# Antibody substitutions against a Rhizobium plasmid stabilization protein

The target, plasmid stabilization protein from Rhizobium: MTYEIRYTKDALDDLDRLYTYLVQYDLALAERAYTAVQAAISSLERLPLIHRMAKGGDPALREMVIAFGTTGYVVLYRIVSDDLLTVAAIRHQREDDYR

The starting antibody Fv, numbered sequentially along each chain: VH: QVKLQQSGAEFVKAGASVKLSCKTSGYNFTLRDMHWVKQSPGQGLEWIGEIFAYDSETNYNQKFKGKATLTVDKSSSTAYMHLNSLTSEDSAVYYCTSSLVVLLSWGQGTTVTVSS VL: DIELTQSPLSLPVSLGDQASISCTSSQSVVDSNGMTYLHWYLQKPGQSPKLLIYTGSKRLSGVPDRFSGSGSGTDFTLKISRVEAADLGIYFCSQTFQLPLTFGGGTKLEIK

Co-folded model of the target and the binder:
Amino acid sequence: MTYEIRYTKDALDDLDRLYTYLVQYDLALAERAYTAVQAAISSLERLPLIHRMAKGGDPALREMVIAFGTTGYVVLYRIVSDDLLTVAAIRHQREDDYR
Amino acid sequence: QVKLQQSGAEFVKAGASVKLSCKTSGYNFTLRDMHWVKQSPGQGLEWIGEIFAYDSETNYNQKFKGKATLTVDKSSSTAYMHLNSLTSEDSAVYYCTSSLVVLLSWGQGTTVTVSS
Amino acid sequence: DIELTQSPLSLPVSLGDQASISCTSSQSVVDSNGMTYLHWYLQKPGQSPKLLIYTGSKRLSGVPDRFSGSGSGTDFTLKISRVEAADLGIYFCSQTFQLPLTFGGGTKLEIK
């Protein structure tokens, strides 16, 4: 069984923000980080339940931590049904908030 | 390795249509814009439009509205451009190029030659 | 639409010369955070355009340091400190600040 992955507008905006931030330093770094985040999110098609539940009491809301060099990213996603999940937010580990 | 492989050269008669393809590999096709660019002799580079593979949302240069139609096939990571009602002014090299902030990866180009 | 005007249209040089190419935008291509959406490409005969400089001044990995980009707001310059035969071709500026994306008319770098 594989899950369809959908993105909220906020999650798509988060991807753009994270990429654009890195481009101002190094395009190759931005490309590698973007690729790493997308590959990790793609893994959720088959194994969405292996990541920890997010805080806030909703058992369908999960966090995936993605290691990248000396830092990483956090993906907040919701398991909507047996075959659908929605990425709700993406942040760098050193950011304060989800959006 | 990111690669954009375009379909082969087209020799077609005026009034016909053509569908060009751009097969991608080495990156996540779904979350990037695919752009198409025309290069005709003496006119330089013209942006035709873009398509976001995730939701097939398109934006066209006004000059190419009605001429070009952009589509994607996510399962094969392939973008397409359909050009209709061809004239000699459509004879050019057509590039696909992927971007987020800058047009970084370019296909090798497809030459379209329209005969009267 | 943002119009990009390149100068000169043709730039004859001798190998080893410095070359300077100008690109002027009809409006600013810099966002409120100071990020510049002006880029430079080289197209060699029979090839697709290749990115050299992005965001006004940053060299793509693998581009020799004899290429430098500078400028602000609307006025941008690409310089080549010592032209080599491999540098010959047509240089384009482009902007990705807003749709439609646009390109400069090109500058042909050629031997005198």

All structures and binding effects here are computed predictions, not measurements.

## The heavy-chain loops and their light-chain partners

Round 1 changes heavy glutamate 57 to aspartate, and the resulting sequence is predicted to bind about as tightly as before. Neither acid makes steady target contact from this CDR-H2 position, so shortening it probably matters little. The starting design remains the parent sequence.

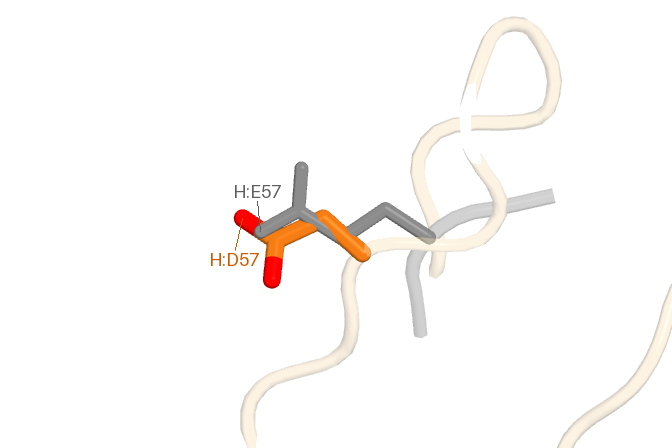
Heavy glutamate 57 to aspartate, with old side chains gray, new ones orange and target residues blue throughout the close-ups, though none is near enough to draw here. Here and below, any dashes link polar atoms that lie close in one sampled model; the text counts only contacts that most of the models share.

Round 2 changes heavy arginine 32 to phenylalanine, valine 101 to asparagine and leucine 104 to phenylalanine, plus light leucine 60 to threonine. Calculations indicate that these strongly disfavor complex formation, and no reliable pose emerges. In the parent sequence, heavy Arg32 forms a salt bridge with target Glu31, which phenylalanine cannot do. Heavy Val101 meets target Tyr19 and Val23, and both leucines touch target Leu27, a greasy surface likely ill-suited to polar replacements.

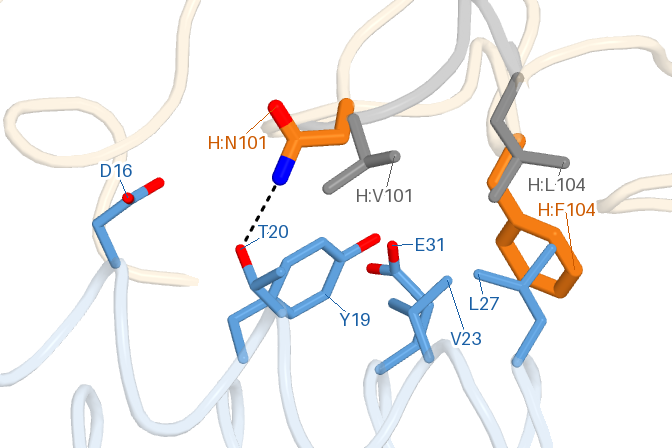
Heavy valine 101 to asparagine and leucine 104 to phenylalanine, with target Tyr19, Val23, Leu27 and Glu31.

Round 3 changes heavy arginine 32 to asparagine, phenylalanine 52 to glycine and leucine 100 to lysine, plus light tyrosine 54 to proline. Predicted affinity weakens greatly, and the antibody's placement becomes uncertain. The set removes the salt-bridging charge and the rings touching target Leu12, Val23 and Leu27. It also puts a charge where heavy Leu100 lay against target Tyr19 and Tyr34. Any of these could be responsible.

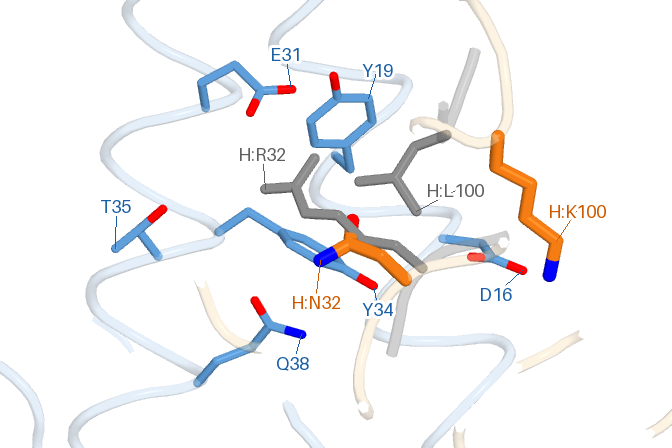
Heavy leucine 100 to lysine and arginine 32 to asparagine, overlaid on the earlier pose, with target Tyr19, Glu31 and Tyr34.

Round 4 changes heavy leucine 31 to proline and leucine 100 to isoleucine, plus light methionine 35 to alanine and lysine 58 to tyrosine. With these in place, modelled binding is far weaker, without a dependable pose. Heavy Leu31 in CDR-H1 had touched target Tyr7 and Gln38 and hydrogen-bonded to Tyr34 through its backbone, which proline may distort. Alanine lacks light Met35's reach toward target Thr20 and Val23, while light Lys58 only grazed target Gln24 and Tyr25.

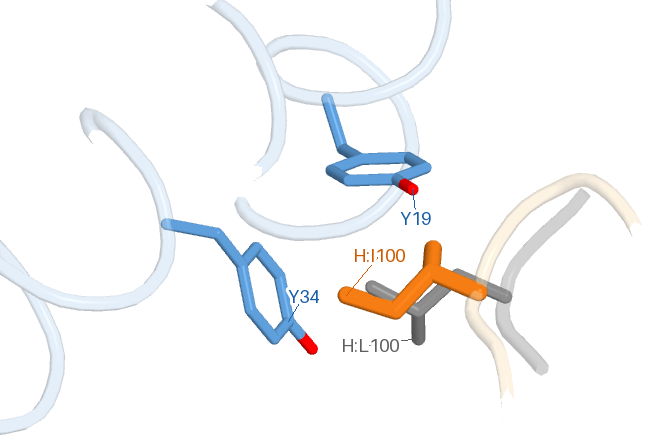
Heavy leucine 100 to isoleucine, overlaid on the earlier pose, with target Tyr19 and Tyr34.

Round 5 changes heavy phenylalanine 52 to valine, tyrosine 54 to tryptophan, leucine 100 to isoleucine and valine 101 to leucine. This sequence is predicted to bind much more loosely, in no well-defined orientation. Heavy Tyr54 in CDR-H2 had rested against target Arg6, Tyr7 and Leu12, hydrogen-bonding to Tyr7's backbone. The replacements are all hydrophobic, suggesting that shape matters too. Nothing from rounds 2 to 5 is retained.

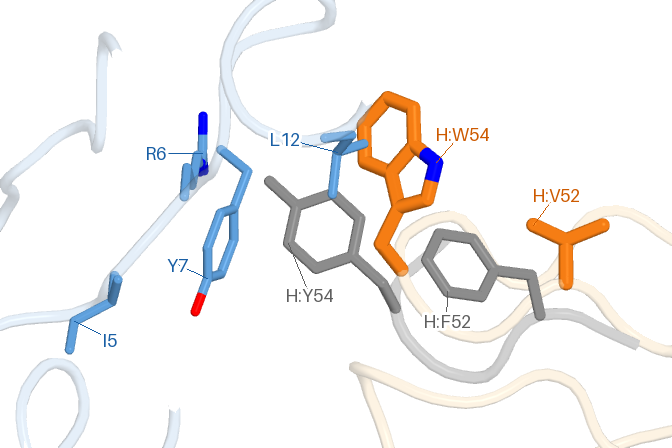
Heavy tyrosine 54 to tryptophan and phenylalanine 52 to valine, with target Arg6, Tyr7 and Leu12.

## CDR-H3, CDR-H1 and the light-chain loops

Round 6 changes heavy leucine 103 to proline, which calculations find roughly neutral toward complex formation. Neither residue steadily touches the target from this CDR-H3 position. Neighboring Leu104 loses contact with target Glu31, apparently at little cost. The parent sequence stands.

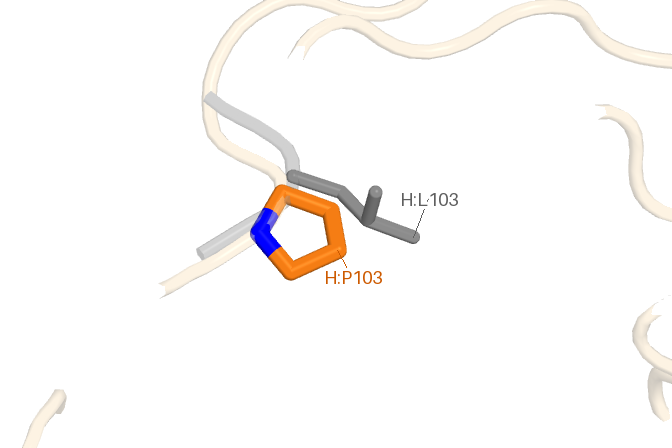
Heavy leucine 103 to proline, with no target residue close enough to draw.

Round 7 changes heavy asparagine 28 to aspartate and glutamate 57 to aspartate, plus light aspartate 31 to asparagine and threonine 36 to isoleucine. Predicted affinity stays much as it is. Heavy Asp28 keeps asparagine's contact with target Gln38 and adds a hydrogen bond, while heavy Leu31 gains side-on contact with target Tyr34. The other substituted positions make no lasting contact. Extra contacts need not bring a gain, and the set is dropped.

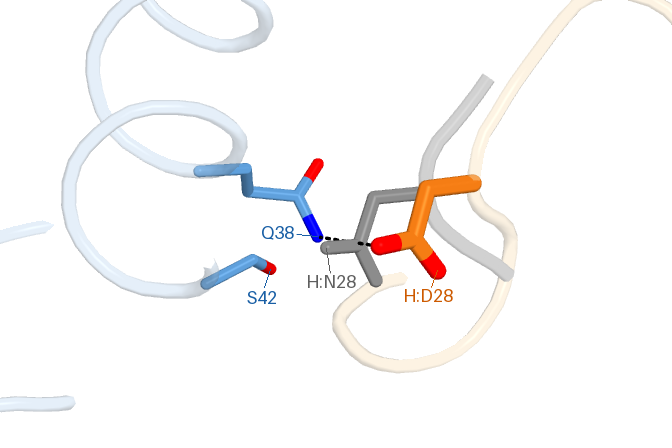
Heavy asparagine 28 to aspartate, with target Gln38 and Ser42.

Round 8 changes heavy valine 102 to methionine, plus light leucine 60 to serine, phenylalanine 97 to leucine and leucine 101 to valine. With these in place, predicted binding is stronger, and this becomes the parent sequence. Heavy Met102 touches target Leu27 as valine did, and its flexible chain may fit better. Light Ser60 gives up contact with Leu27, heavy Arg32 slips off target Tyr34, and the two CDR-L3 positions never steadily engage the target. No single substitution can be credited.

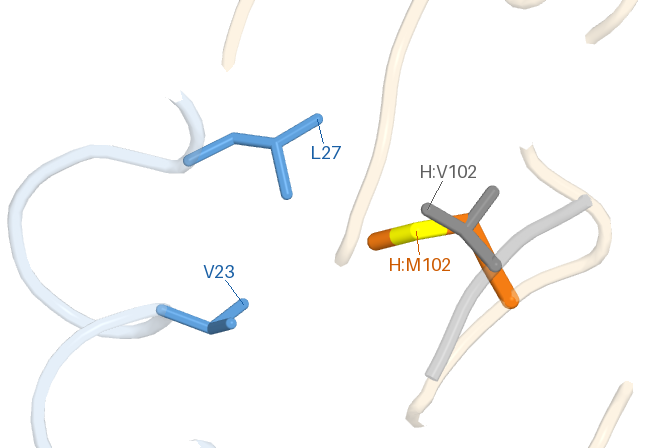
Heavy valine 102 to methionine, with target Val23 and Leu27.

## Light Lys58 and the tyrosines at position 54

Round 9 changes light lysine 58 to asparagine. The sequence is predicted to bind more loosely and is set aside. In the parent sequence, this CDR-L2 lysine now lies against target Gln24 and Tyr25, whereas asparagine only brushes Gln24. Lost reach or lost charge may be the cause.

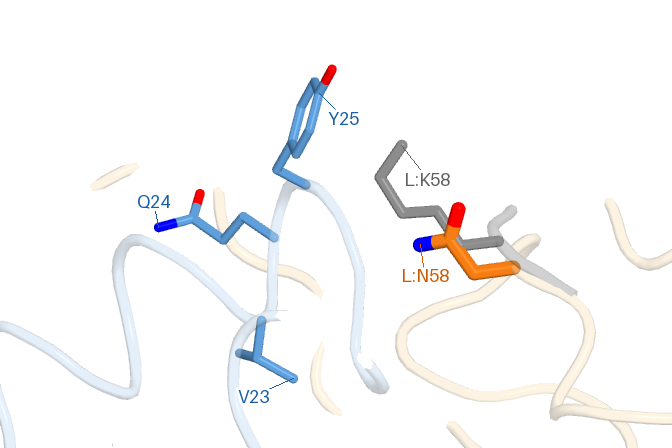
Light lysine 58 to asparagine, with target Gln24 and Tyr25.

Round 10 changes heavy tyrosine 54 to asparagine, which is calculated to disfavor complex formation strongly. Asparagine loses the hydrogen bond to target Tyr7's backbone and hardly reaches Tyr7 or Leu12. A small amide seems a poor stand-in for the ring, even though heavy Arg32 regains target Tyr34.

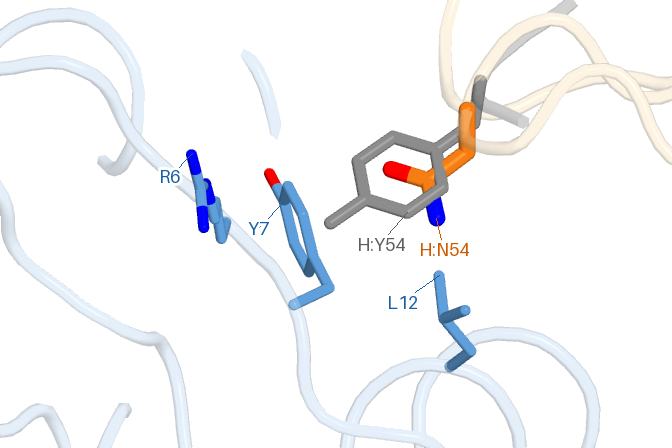
Heavy tyrosine 54 to asparagine, with target Arg6, Tyr7 and Leu12.

Round 11 changes light lysine 58 to aspartate. Predicted affinity falls sharply, and the pose is too uncertain to read. Aspartate is as short as asparagine yet fares worse, suggesting that negative charge is unwelcome beside target Gln24 and Tyr25, perhaps because Asp26 follows them.

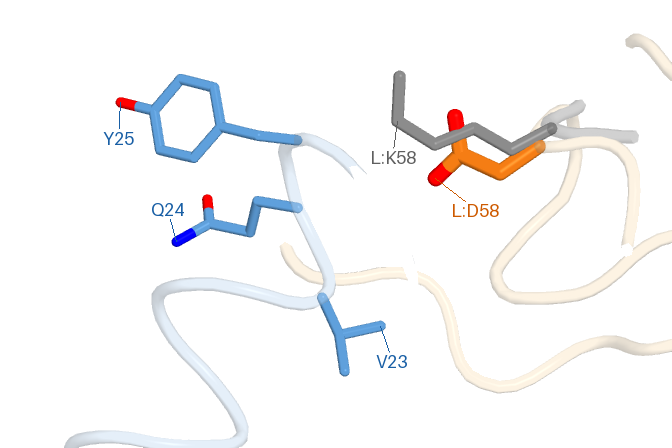
Light lysine 58 to aspartate, overlaid on the earlier pose, with target Gln24 and Tyr25.

Round 12 changes heavy tyrosine 54 to valine. With valine in place, modelled binding is far weaker, with no trustworthy pose. Like asparagine, valine lacks tyrosine's ring and reach toward target Tyr7 and Leu12, so hydrophobicity alone appears insufficient.

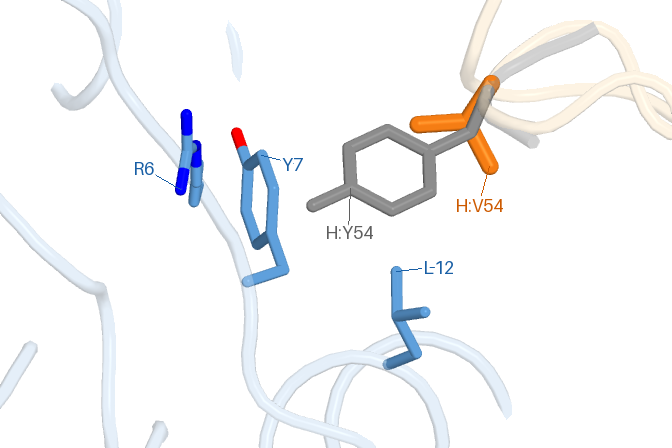
Heavy tyrosine 54 to valine, overlaid on the earlier pose, with target Tyr7 and Leu12.

Round 13 changes light tyrosine 54 to phenylalanine, and the sequence is predicted to bind much more loosely. This framework ring still meets target Val23 and Leu27, but the hydrogen bond to Leu27's backbone disappears. Light Met35 also loses target Val23, and light Lys58 loses Tyr25. Only a hydroxyl is removed, so it probably anchors this region. The parent sequence is still that of round 8.

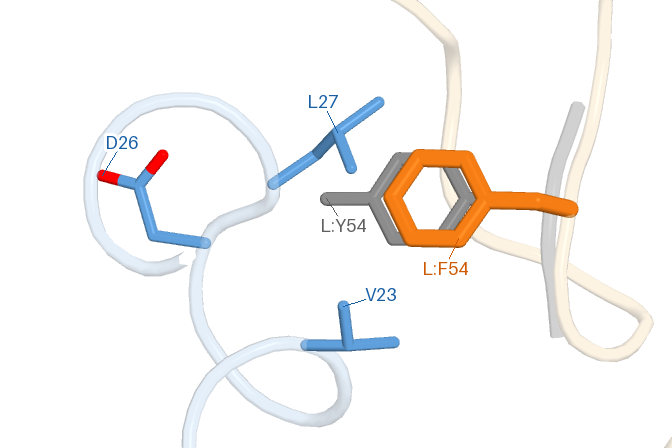
Light tyrosine 54 to phenylalanine, with target Val23, Asp26 and Leu27.

## Around CDR-H1 and CDR-H3

Round 14 changes heavy arginine 32 to asparagine, tyrosine 54 to valine, leucine 100 to isoleucine and leucine 104 to tyrosine. Calculations indicate that these strongly disfavor complex formation, leaving the pose unresolved. Val54 alone was already very costly, so we learn little about altering the residues facing target Glu31, Tyr19 and Tyr34.

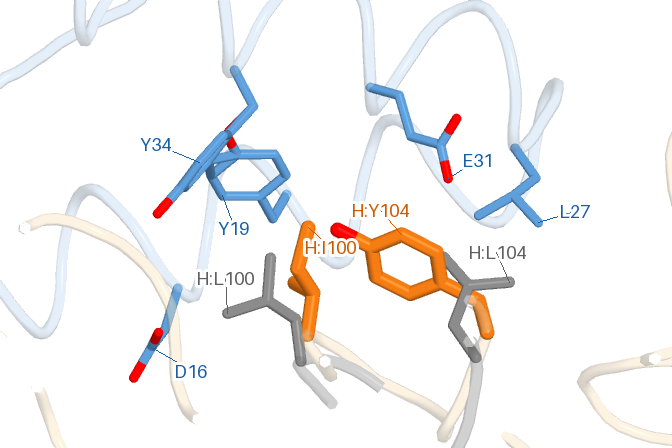
Heavy leucine 100 to isoleucine and leucine 104 to tyrosine, with target Tyr19, Leu27, Glu31 and Tyr34.

Round 15 changes heavy leucine 31 to tryptophan, tyrosine 54 to glutamate and leucine 100 to tyrosine, plus light methionine 35 to isoleucine. Predicted affinity drops steeply, again without a credible pose. Heavy Tyr54's ring is gone, larger rings may crowd target Tyr7, Tyr19 and Tyr34, and isoleucine may not span target Thr20, Val23 and Gln24 as methionine does. Neither this set nor the previous one is kept.

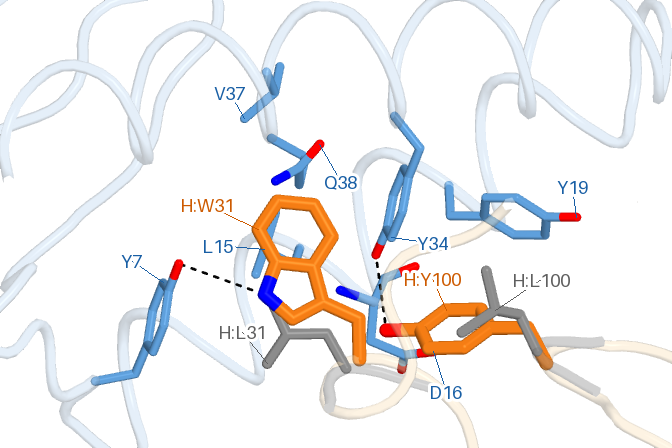
Heavy leucine 31 to tryptophan and leucine 100 to tyrosine, with target Tyr7, Tyr19, Tyr34 and Gln38.

Round 16 changes heavy aspartate 33 to tyrosine. With it in place, predicted binding is stronger, and it joins the parent sequence. Neither residue steadily contacts the target, and light Lys58 loses target Tyr25, so contacts do not explain the gain. An indirect effect on CDR-H1's shape or charge is possible.

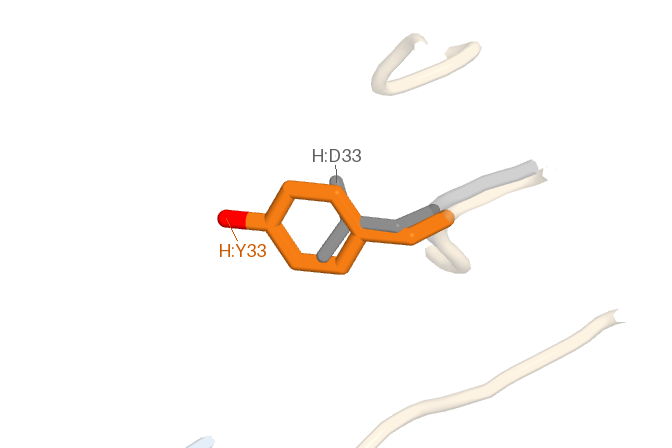
Heavy aspartate 33 to tyrosine, with no target residue close enough to draw.

Round 17 changes heavy leucine 104 to valine. The sequence is predicted to bind about as tightly, and the substitution is not adopted. Valine trades contact with target Glu31 for Leu27, and light Lys58 regains target Tyr25. Either aliphatic side chain seems adequate here.

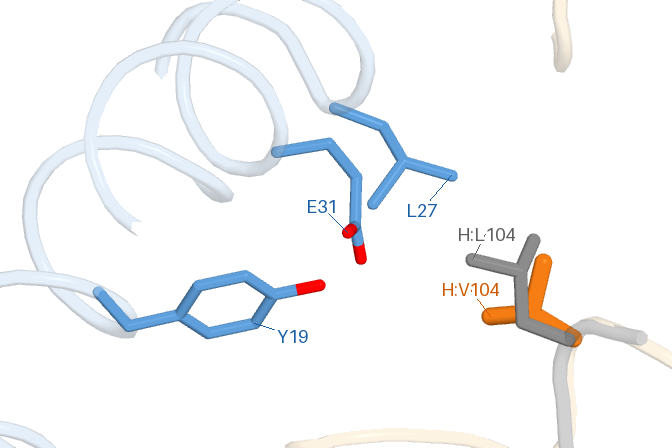
Heavy leucine 104 to valine, with target Tyr19, Leu27 and Glu31.

## What this target wants

The best design carries heavy Tyr33 and Met102 with light Ser60, Leu97 and Val101. It is predicted to bind far better than the start, with a confidently modelled interface.

Its sequence: VH: QVKLQQSGAEFVKAGASVKLSCKTSGYNFTLRYMHWVKQSPGQGLEWIGEIFAYDSETNYNQKFKGKATLTVDKSSSTAYMHLNSLTSEDSAVYYCTSSLVMLLSWGQGTTVTVSS VL: DIELTQSPLSLPVSLGDQASISCTSSQSVVDSNGMTYLHWYLQKPGQSPKLLIYTGSKRSSGVPDRFSGSGSGTDFTLKISRVEAADLGIYFCSQTLQLPVTFGGGTKLEIK

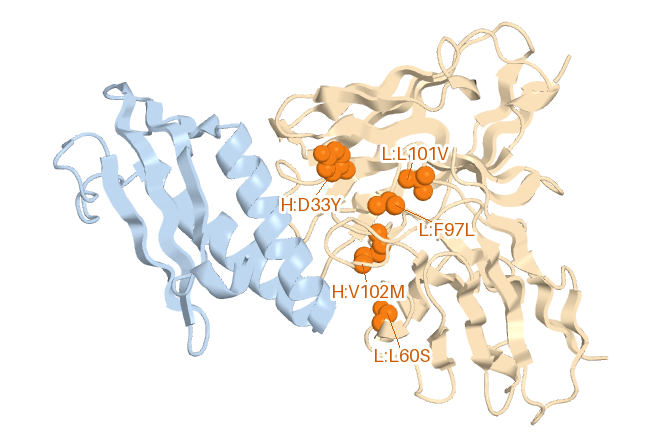
The final complex, with target pale blue, antibody pale orange and side chains that differ from the start as orange spheres.

The predictions favor tyrosine at position 54 of both chains, each pairing hydrophobic contact with a hydrogen bond to the target's backbone, heavy at Tyr7 and light at Leu27. They also favor long, positive lysine at light 58, near target Gln24, and tyrosine over aspartate at heavy 33.

The modelled interface further rests on heavy Arg32's charge opposite target Glu31, and on hydrophobic side chains at heavy 31, 52 and 100 to 102 and light 35, covering target Tyr7, Leu12, Tyr19, Val23, Leu27 and Tyr34. These were changed only in groups, so their individual needs are less certain. Heavy 57, 103 and 104 tolerate the single substitutions tried.

The predictions argue against shrinking heavy Tyr54, removing light Tyr54's hydroxyl, placing a short or acidic residue at light 58, and replacing several central contact residues at once.